Side-chain recognition at the surface of a permuted papain-like amidase

A surface that sets aromatic and aliphatic side chains beside arginines and asparagines poses a double problem. A binder must cover the nonpolar groups without crowding them, while leaving the polar groups either water or a hydrogen-bonding partner. The surface studied here belonged to a permuted papain-like amidase of the YaeF/YiiX (C92) family from Acetoanaerobium, and the binder was a 93-residue miniprotein. All structures were models, and computation, not measurement, decided whether a replacement strengthened, weakened or maintained binding.

Target sequence, possibly a single domain of the enzyme: MKQQYIYLVFTKTGTWLSRTLNFFENSDYIHVSLGLDNPLNNLYSFGRTNPSNPFSGGFVVEDLSEGIYKRFEDTSLCIYRLKVTEKQYYILRKKISPFIISKHSYRYNFIGLFGLWFNLPVNRSFHFFCSQFVSLALTQAGIYRPQKAFGLIKPCDLLQIKALELVYKGTIKSYINEKSYAIEA

Starting binder: QKEKLLKILRQLVKHLINFMEDKDEKEFFEFLKKNLGEDEAKELMKEAKEFVKKVHKAEDDDDDDDEDNAFAFFAQAFKLLAKIFLAIVRKRQ

Here is the predicted structure of the unmutated complex.
Amino acid sequence: MKQQYIYLVFTKTGTWLSRTLNFFENSDYIHVSLGLDNPLNNLYSFGRTNPSNPFSGGFVVEDLSEGIYKRFEDTSLCIYRLKVTEKQYYILRKKISPFIISKHSYRYNFIGLFGLWFNLPVNRSFHFFCSQFVSLALTQAGIYRPQKAFGLIKPCDLLQIKALELVYKGTIKSYINEKSYAIEA
Amino acid sequence: QKEKLLKILRQLVKHLINFMEDKDEKEFFEFLKKNLGEDEAKELMKEAKEFVKKVHKAEDDDDDDDEDNAFAFFAQAFKLLAKIFLAIVRKRQ
Repeated sequence: MKQQYIYLVFTKTGTWLSRTLNFFENSDYIHVSLGLDNPLNNLYSFGRTNPSNPFSGGFVVEDLSEGIYKRFEDTSLCIYRLKVTEKQYYILRKKISPFIISKHSYRYNFIGLFGLWFNLPVNRSFHFFCSQFVSLALTQAGIYRPQKAFGLIKPCDLLQIKALELVYKGTIKSYINEKSYAIEA
Repeated sequence: QKEKLLKILRQLVKHLINFMEDKDEKEFFEFLKKNLGEDEAKELMKEAKEFVKKVHKAEDDDDDDDEDNAFAFFAQAFKLLAKIFLAIVRKRQ
């Protein structure tokens, strides 16, 4: 029997931004991305992973060994996997496809992040922040049942998914040195 | 009294969010007028309009290297909110 998995990849920045904004109380992860493939070199999310500039960009396809992650190798990294059905996996891929094809039509939801600070959900067409995007995609694929409006979902809320299985916890640097061994299926 | 101020803060945030989305400009101005009087509301509305222009420029982003503008946007949003709220607090004393 072939087991189908998807991955949730959480990162925590150098902490100054998260603590300054007080969005993510204590050691909370600031960024979440969705991985469908093994190895995890195509991570889907919104925003730039630059902790000093969380409001730039839009839809991104990230690689843990490149870009902003290479500059912040000491950042905390947590990788979870979720067992999904083949149907759920297929639907999830189809849901992400328009974001890839029409990448330039999607923008970062800066106003939504501001609203999240005040516990006010803001849904804007073609605008998302990272956890808003991931939670919506998982919900539409039938993998996740949101307990809040999508504009209020933080990375820490996604950590509460009971079916998550820990794959890796450590720094990005350590993960890159150990790559592939933790993700082998 | 804290409860009244918290309610006003929440209303202000809602108005500012709508205004940043190009919605309900008249209602935002009427909220400012009600709480601050016409002269101060006009001054703050001018400042808010300038800020919204920056928001729309950030969302139309033709320049990927503009990290300072993104940080300035967030700081300016909180500065504008704080300025308006503190003005309202002063008027209610």

In the starting model, the binder's first and fourth helices lay against the target's helical Phe110, Ile111, Phe114, Trp117 and Phe118 and its loop residues Phe55, Leu120 and Val122. The binder's Glu21 and Glu59 formed salt bridges with target Arg124. Each variant was made from the best design so far, the incumbent, and compared with it.

(1) Aspartate 60 was changed to asparagine and glutamate 67 to proline, and predicted affinity rose. In the binder's third helix, Asp60 had only grazed target Arg107, and Asn60 held no lasting contact. Glu67, in a loop, had also lacked a partner, whereas Pro67 rested on target Pro54. Binder Ala70 also reached Pro54, and binder Phe74 met target Leu17. Proline restricts the backbone and may have steadied the loop, although the two replacements were not tested apart. This variant became the incumbent.

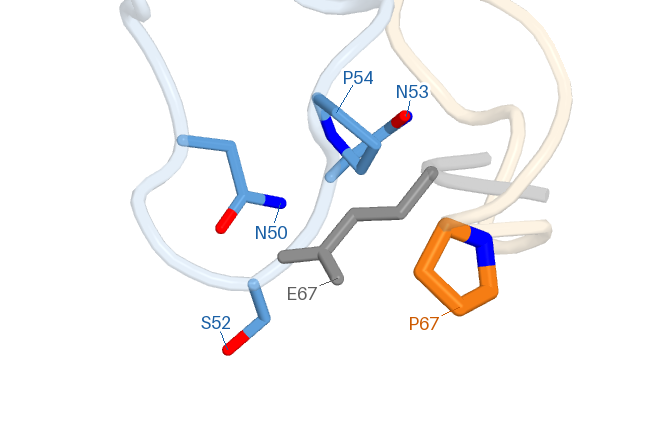
Glutamate 67 to proline near target Asn50, Ser52, Asn53 and Pro54, with the old side chain gray, the new one orange and target residues blue. Here and below, any dashes link polar atoms that lie close in one sampled model; the text goes by what most predictions agree on, which may be fewer bonds.

(2) With valine 13 changed to leucine and valine 55 to asparagine, predicted affinity fell steeply. Val13, in the first helix, had touched target Phe118 and Leu120, and Val55, in the third, had touched target Ile111. The variant could not be placed reliably. Crowding by the longer leucine and a polar amide against isoleucine were both plausible causes.

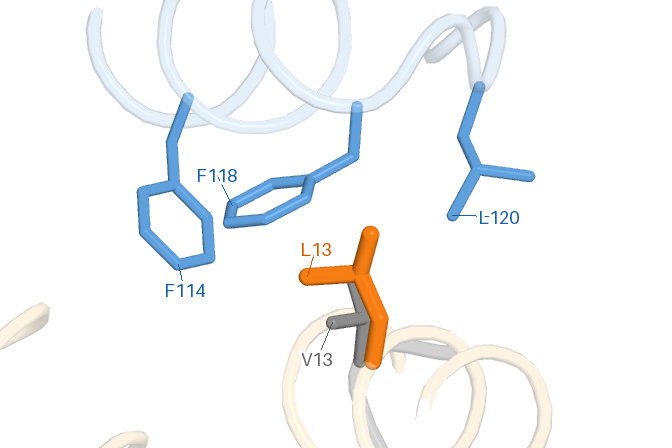
Valine 13 to leucine, overlaid on the earlier pose, with target Phe114, Phe118 and Leu120.

(3) Changing arginine 10 to tryptophan brought a large fall in predicted affinity. This first-helix arginine had lain against target Leu120, and no dependable binding geometry emerged without it. Arginine can offer its methylenes to a leucine while keeping its charge in water, an arrangement the broad, rigid indole perhaps could not imitate.

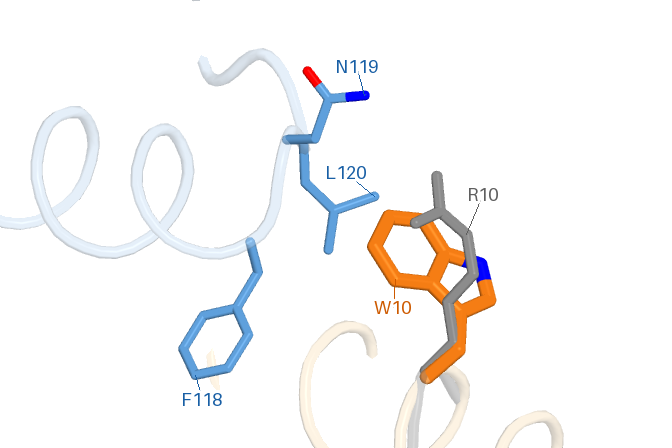
Arginine 10 to tryptophan, overlaid on the earlier pose, with target Phe118, Asn119 and Leu120.

(4) Lysine 14 to glutamine, together with phenylalanine 78 to tryptophan, lowered predicted affinity. Lys14 had leaned on target Leu120 from the first helix, and Phe78, in the fourth, had nestled among target Phe114, Trp117 and Phe118. The variant's position was uncertain. The larger ring may have overfilled this aromatic cluster, but the glutamine could also have contributed.

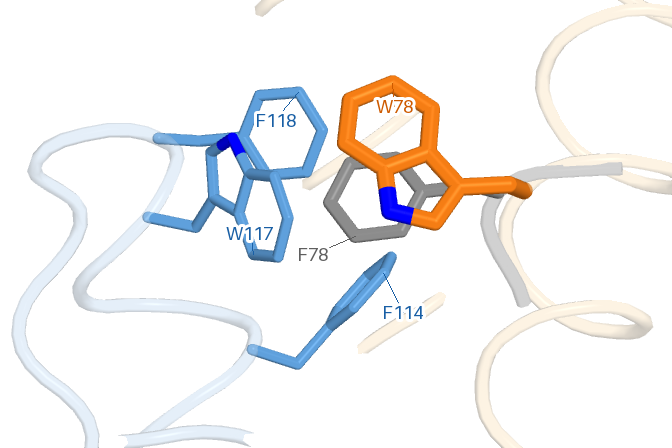
Phenylalanine 78 to tryptophan beside target Phe114, Trp117 and Phe118.

(5) Alanine 70 to glycine left predicted affinity essentially unchanged. The fourth-helix alanine had touched target Pro54 and Phe55, while glycine merely brushed Phe55 and Phe110, and binder Pro67 left Pro54. These small contacts apparently counted for little. The incumbent was kept.

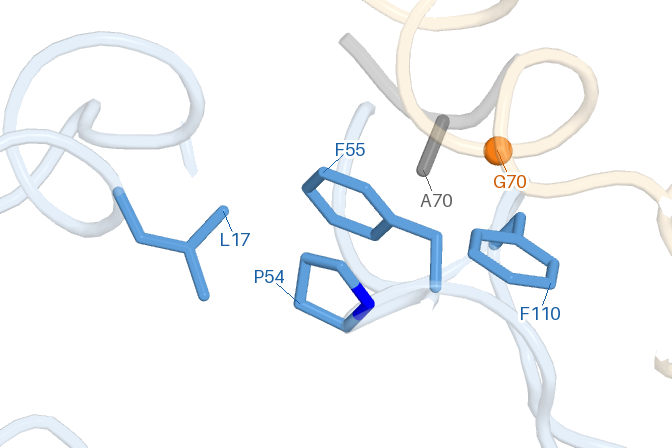
Alanine 70 to glycine with target Leu17, Pro54, Phe55 and Phe110.

(6) When phenylalanine 74 was changed to tyrosine, predicted affinity fell. From the fourth helix, Phe74 had contacted target Leu17 and Phe114. Tyr74 instead met target Leu21, Phe110 and Phe114, and binder Pro67 lost Pro54. The ring still found neighbours, but its hydroxyl probably gave up water without gaining a hydrogen bond among them.

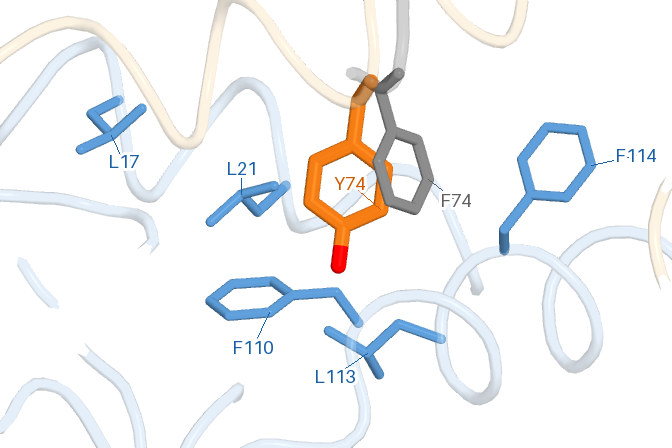
Phenylalanine 74 to tyrosine with target Leu17, Leu21, Phe110, Leu113 and Phe114.

(7) The next variant changed glutamate 59 to leucine, proline 67 to valine and phenylalanine 78 to arginine. Predicted affinity fell sharply, and no credible complex was obtained. Glu59, in the third helix, had paired with target Arg124 and made a backbone hydrogen bond to Arg107, while Pro67 had touched target Pro54. Leucine could not form the salt bridge, and arginine introduced a charge where Phe78 had met the aromatic cluster. Any of the three changes might have been costly.

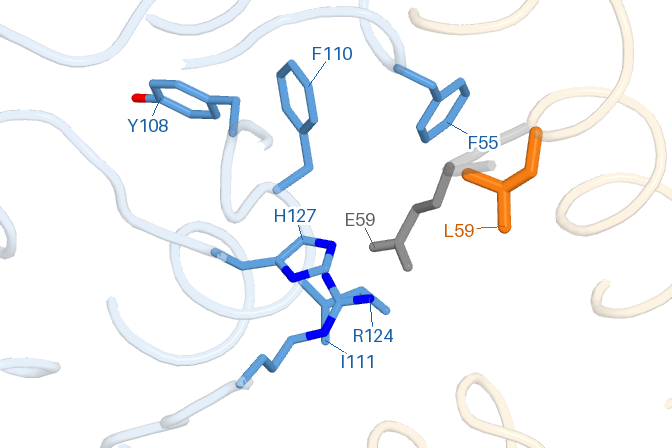
Glutamate 59 to leucine with target Phe55, Tyr108, Phe110, Ile111, Arg124 and His127.

(8) Phenylalanine 78 to tryptophan, made alone, lowered predicted affinity. Again the model gave no trustworthy arrangement to succeed the packing on target Phe114, Trp117 and Phe118. Tryptophan was thus enough to account for the fall in variant 4, suggesting a space suited to the smaller ring.

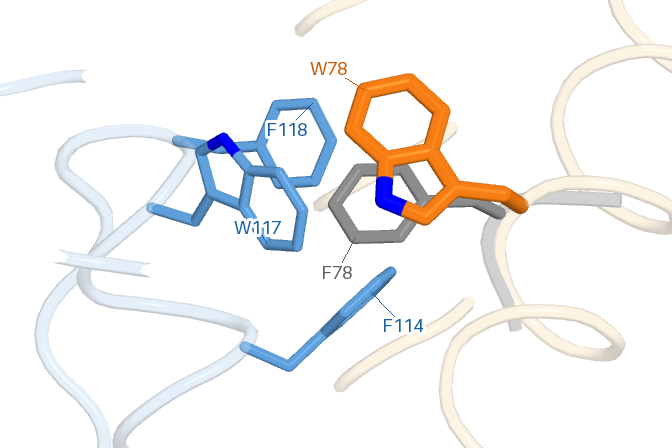
Phenylalanine 78 to tryptophan among target Phe114, Trp117 and Phe118.

(9) On changing alanine 58 to phenylalanine, predicted affinity rose. Ala58, in the third helix, had touched target Phe55, whereas the new ring lay against Phe110. Binder Asp64 lost a backbone hydrogen bond to target Asn53, and Ala70 lost Pro54, but the added aromatic packing seemingly outweighed both. Phe58 was carried forward.

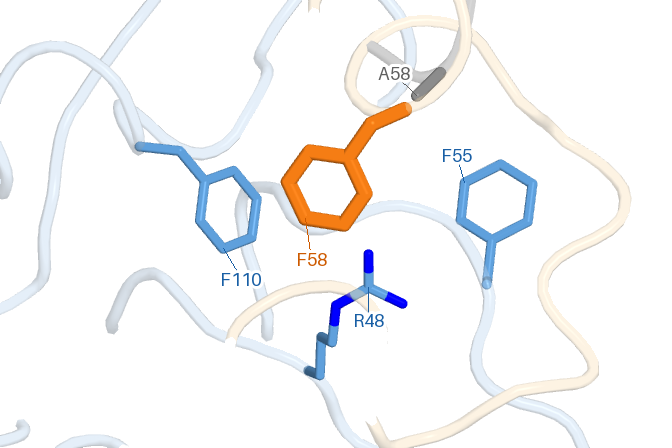
Alanine 58 to phenylalanine with target Arg48, Phe55 and Phe110.

(10) Lysine 14 to phenylalanine and leucine 81 to valine together held predicted affinity about level. Phe14 scarcely reached target Leu120, which the lysine had contacted. In the fourth helix, Leu81 had rested on target Phe118, while the shorter valine only skimmed Phe114. The contacts did not explain why looser packing cost so little. Neither replacement was kept.

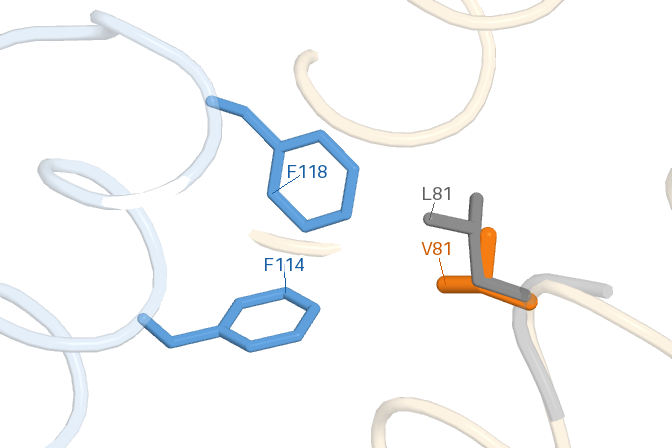
Leucine 81 to valine with target Phe114 and Phe118.

(11) Phenylalanine 73 to leucine raised predicted affinity. The fourth-helix ring had touched target Phe110 and Ile111, and leucine retained only Phe110. However, binder Glu59 now packed against Phe110 and hydrogen-bonded to its backbone, and binder Phe58 reached target Ser56. Binder Ile17 and Phe78 lost target Val122 and Phe114, respectively. The smaller side chain may have let the third helix settle closer, and Leu73 joined the incumbent.

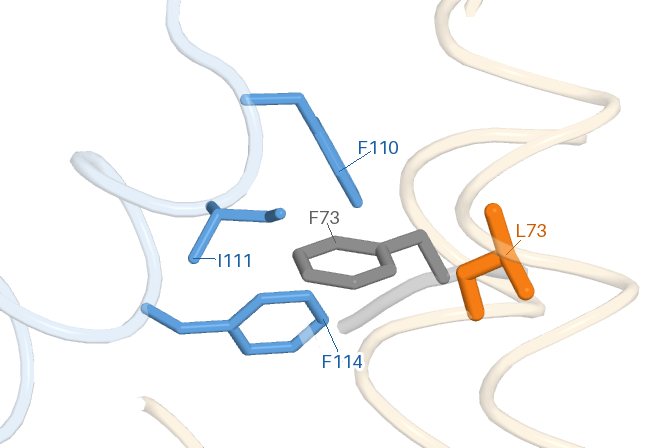
Phenylalanine 73 to leucine with target Phe110, Ile111 and Phe114.

(12) Leucine 9 to histidine, glutamate 21 to leucine and phenylalanine 74 to methionine produced no appreciable change in predicted affinity. In the first helix, His9 reached target Phe118 where Leu9 had lacked a partner, and the new Leu21 added target Ile111 and Val122 to the glutamate's contact with Arg124. Met74 kept target Phe110, Leu113 and Phe114 but lost the target's Leu21. Binder Leu16 and Phe78 regained Phe114, while binder Asp62, Asp64 and Asp65 released target Arg48. Gains and losses may have cancelled, and the incumbent stood.

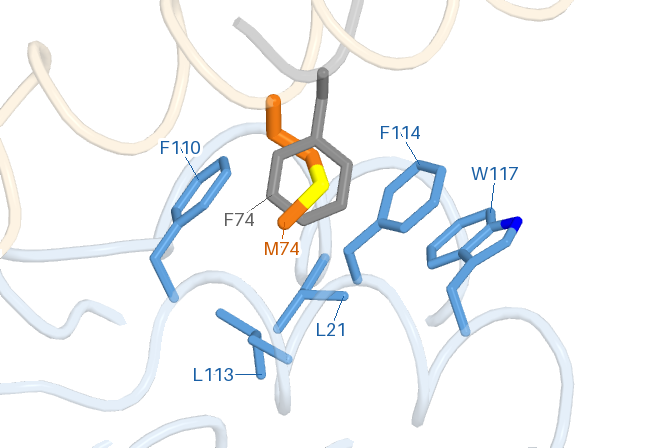
Phenylalanine 74 to methionine with target Leu21, Phe110, Leu113, Phe114 and Trp117.

(13) After phenylalanine 51 was changed to alanine, glutamate 59 to arginine and phenylalanine 74 to tyrosine, predicted affinity fell far, and the binder found no convincing placement. Phe51, in the third helix, had made no persistent target contact but may have supported the fold. Glu59 had hydrogen-bonded to the backbone of target Phe110 and Ile111 and paired with Arg124, which an arginine would tend to repel. Tyr74 had already fared poorly alone. Their separate shares remained unknown.

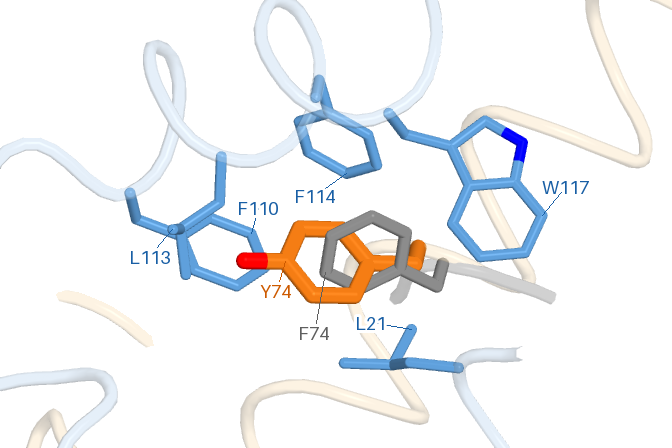
Phenylalanine 74 to tyrosine, overlaid on the earlier pose, with target Leu21, Phe110, Leu113, Phe114 and Trp117.

(14) Glutamate 21 to leucine and phenylalanine 74 to methionine were combined with phenylalanine 71 to proline, and predicted affinity rose. Binder Leu21 and Met74 packed as in variant 12, and Leu16 and Phe78 again recovered target Phe114, this time without losses at Arg48. Early in the fourth helix, Pro71 touched target Leu17 where Phe71 had touched Thr20. Proline, which is often tolerated near the start of a helix, may have helped, or His9 may earlier have masked a gain from the shared pair. All three replacements entered the incumbent.

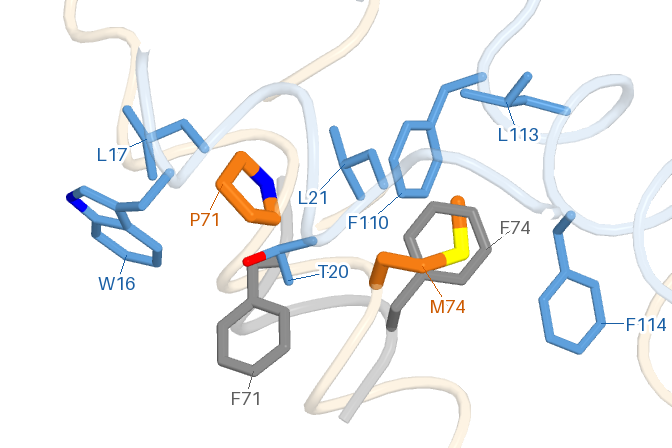
Phenylalanine 74 to methionine and phenylalanine 71 to proline, with target Trp16, Leu17, Thr20, Leu21, Phe110, Leu113 and Phe114.

(15) Glutamate 59 to lysine with aspartate 62 to tyrosine caused a steep fall in predicted affinity. Glu59 had engaged target Phe110, Ile111 and Arg124, and the loop residue Asp62 had formed a salt bridge with target Arg107 and a backbone hydrogen bond to Arg48. Neither new side chain held a partner, and the binder shifted. Its Val55, Phe58 and Asp64 lost target Ile111, Ser56 and Arg48, respectively. New contacts from binder Asn60 to target Gly57 and Arg107, and from Asp64 to Asn53, did not compensate. Removing two carboxylates from an arginine-rich border was the likely cause.

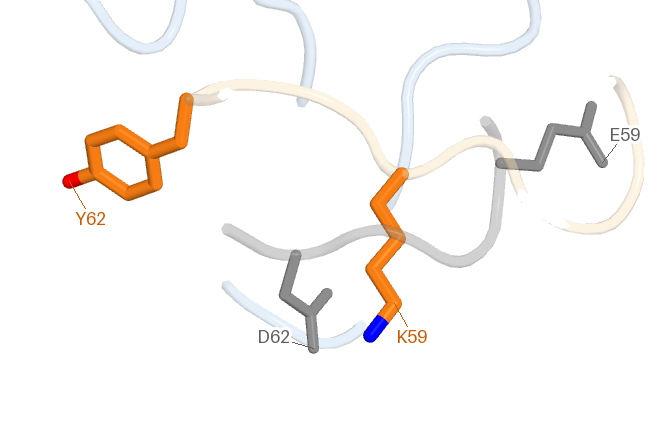
Glutamate 59 to lysine and aspartate 62 to tyrosine, with the old binder overlaid on the new pose and no target residue near enough to draw.

Variant 14 was the best design overall, with a confidently modelled interface and a predicted affinity far above that of the starting binder. It carried the replacements Leu21, Phe58, Asn60, Pro67, Pro71, Leu73 and Met74.

Final binder: QKEKLLKILRQLVKHLINFMLDKDEKEFFEFLKKNLGEDEAKELMKEAKEFVKKVHKFENDDDDDDPDNAPALMAQAFKLLAKIFLAIVRKRQ

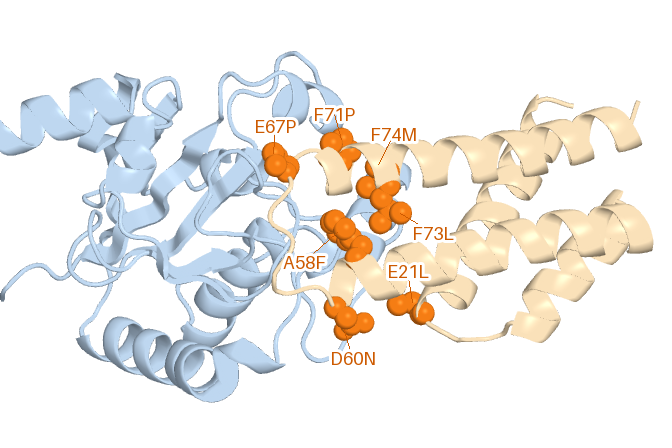
The final complex, with the target pale blue, the binder pale orange and side chains differing from the start as orange spheres.

The predictions favored nonpolar side chains of matched size over the target's hydrophobic patch. Binder Val13, Leu16, Ile17, Met20, Leu21 and Val55 together covered target Ile111, Phe114, Phe118, Leu120 and Val122. Binder Phe78 suited the cluster of Phe114, Trp117 and Phe118, with Met74 or Phe74 alongside, and target Phe110 was best served by a ring at binder position 58 and a leucine at 73. Prolines at binder positions 67 and 71 accompanied gains, though neither was tested alone.

At the polar border, the models favored acidic residues: binder Glu59 against target Arg124 and the backbone of Phe110 and Ile111, Asp62 against Arg107, and Asp65 against Arg48. Every variant lacking Glu59 fared much worse, although each carried other replacements too. The clearest things to avoid were tryptophan at binder position 10 or 78 and tyrosine at 74. On less direct evidence, the predictions also disfavored positive charge at 59 or 78 and the combination of leucine at 13 with asparagine at 55.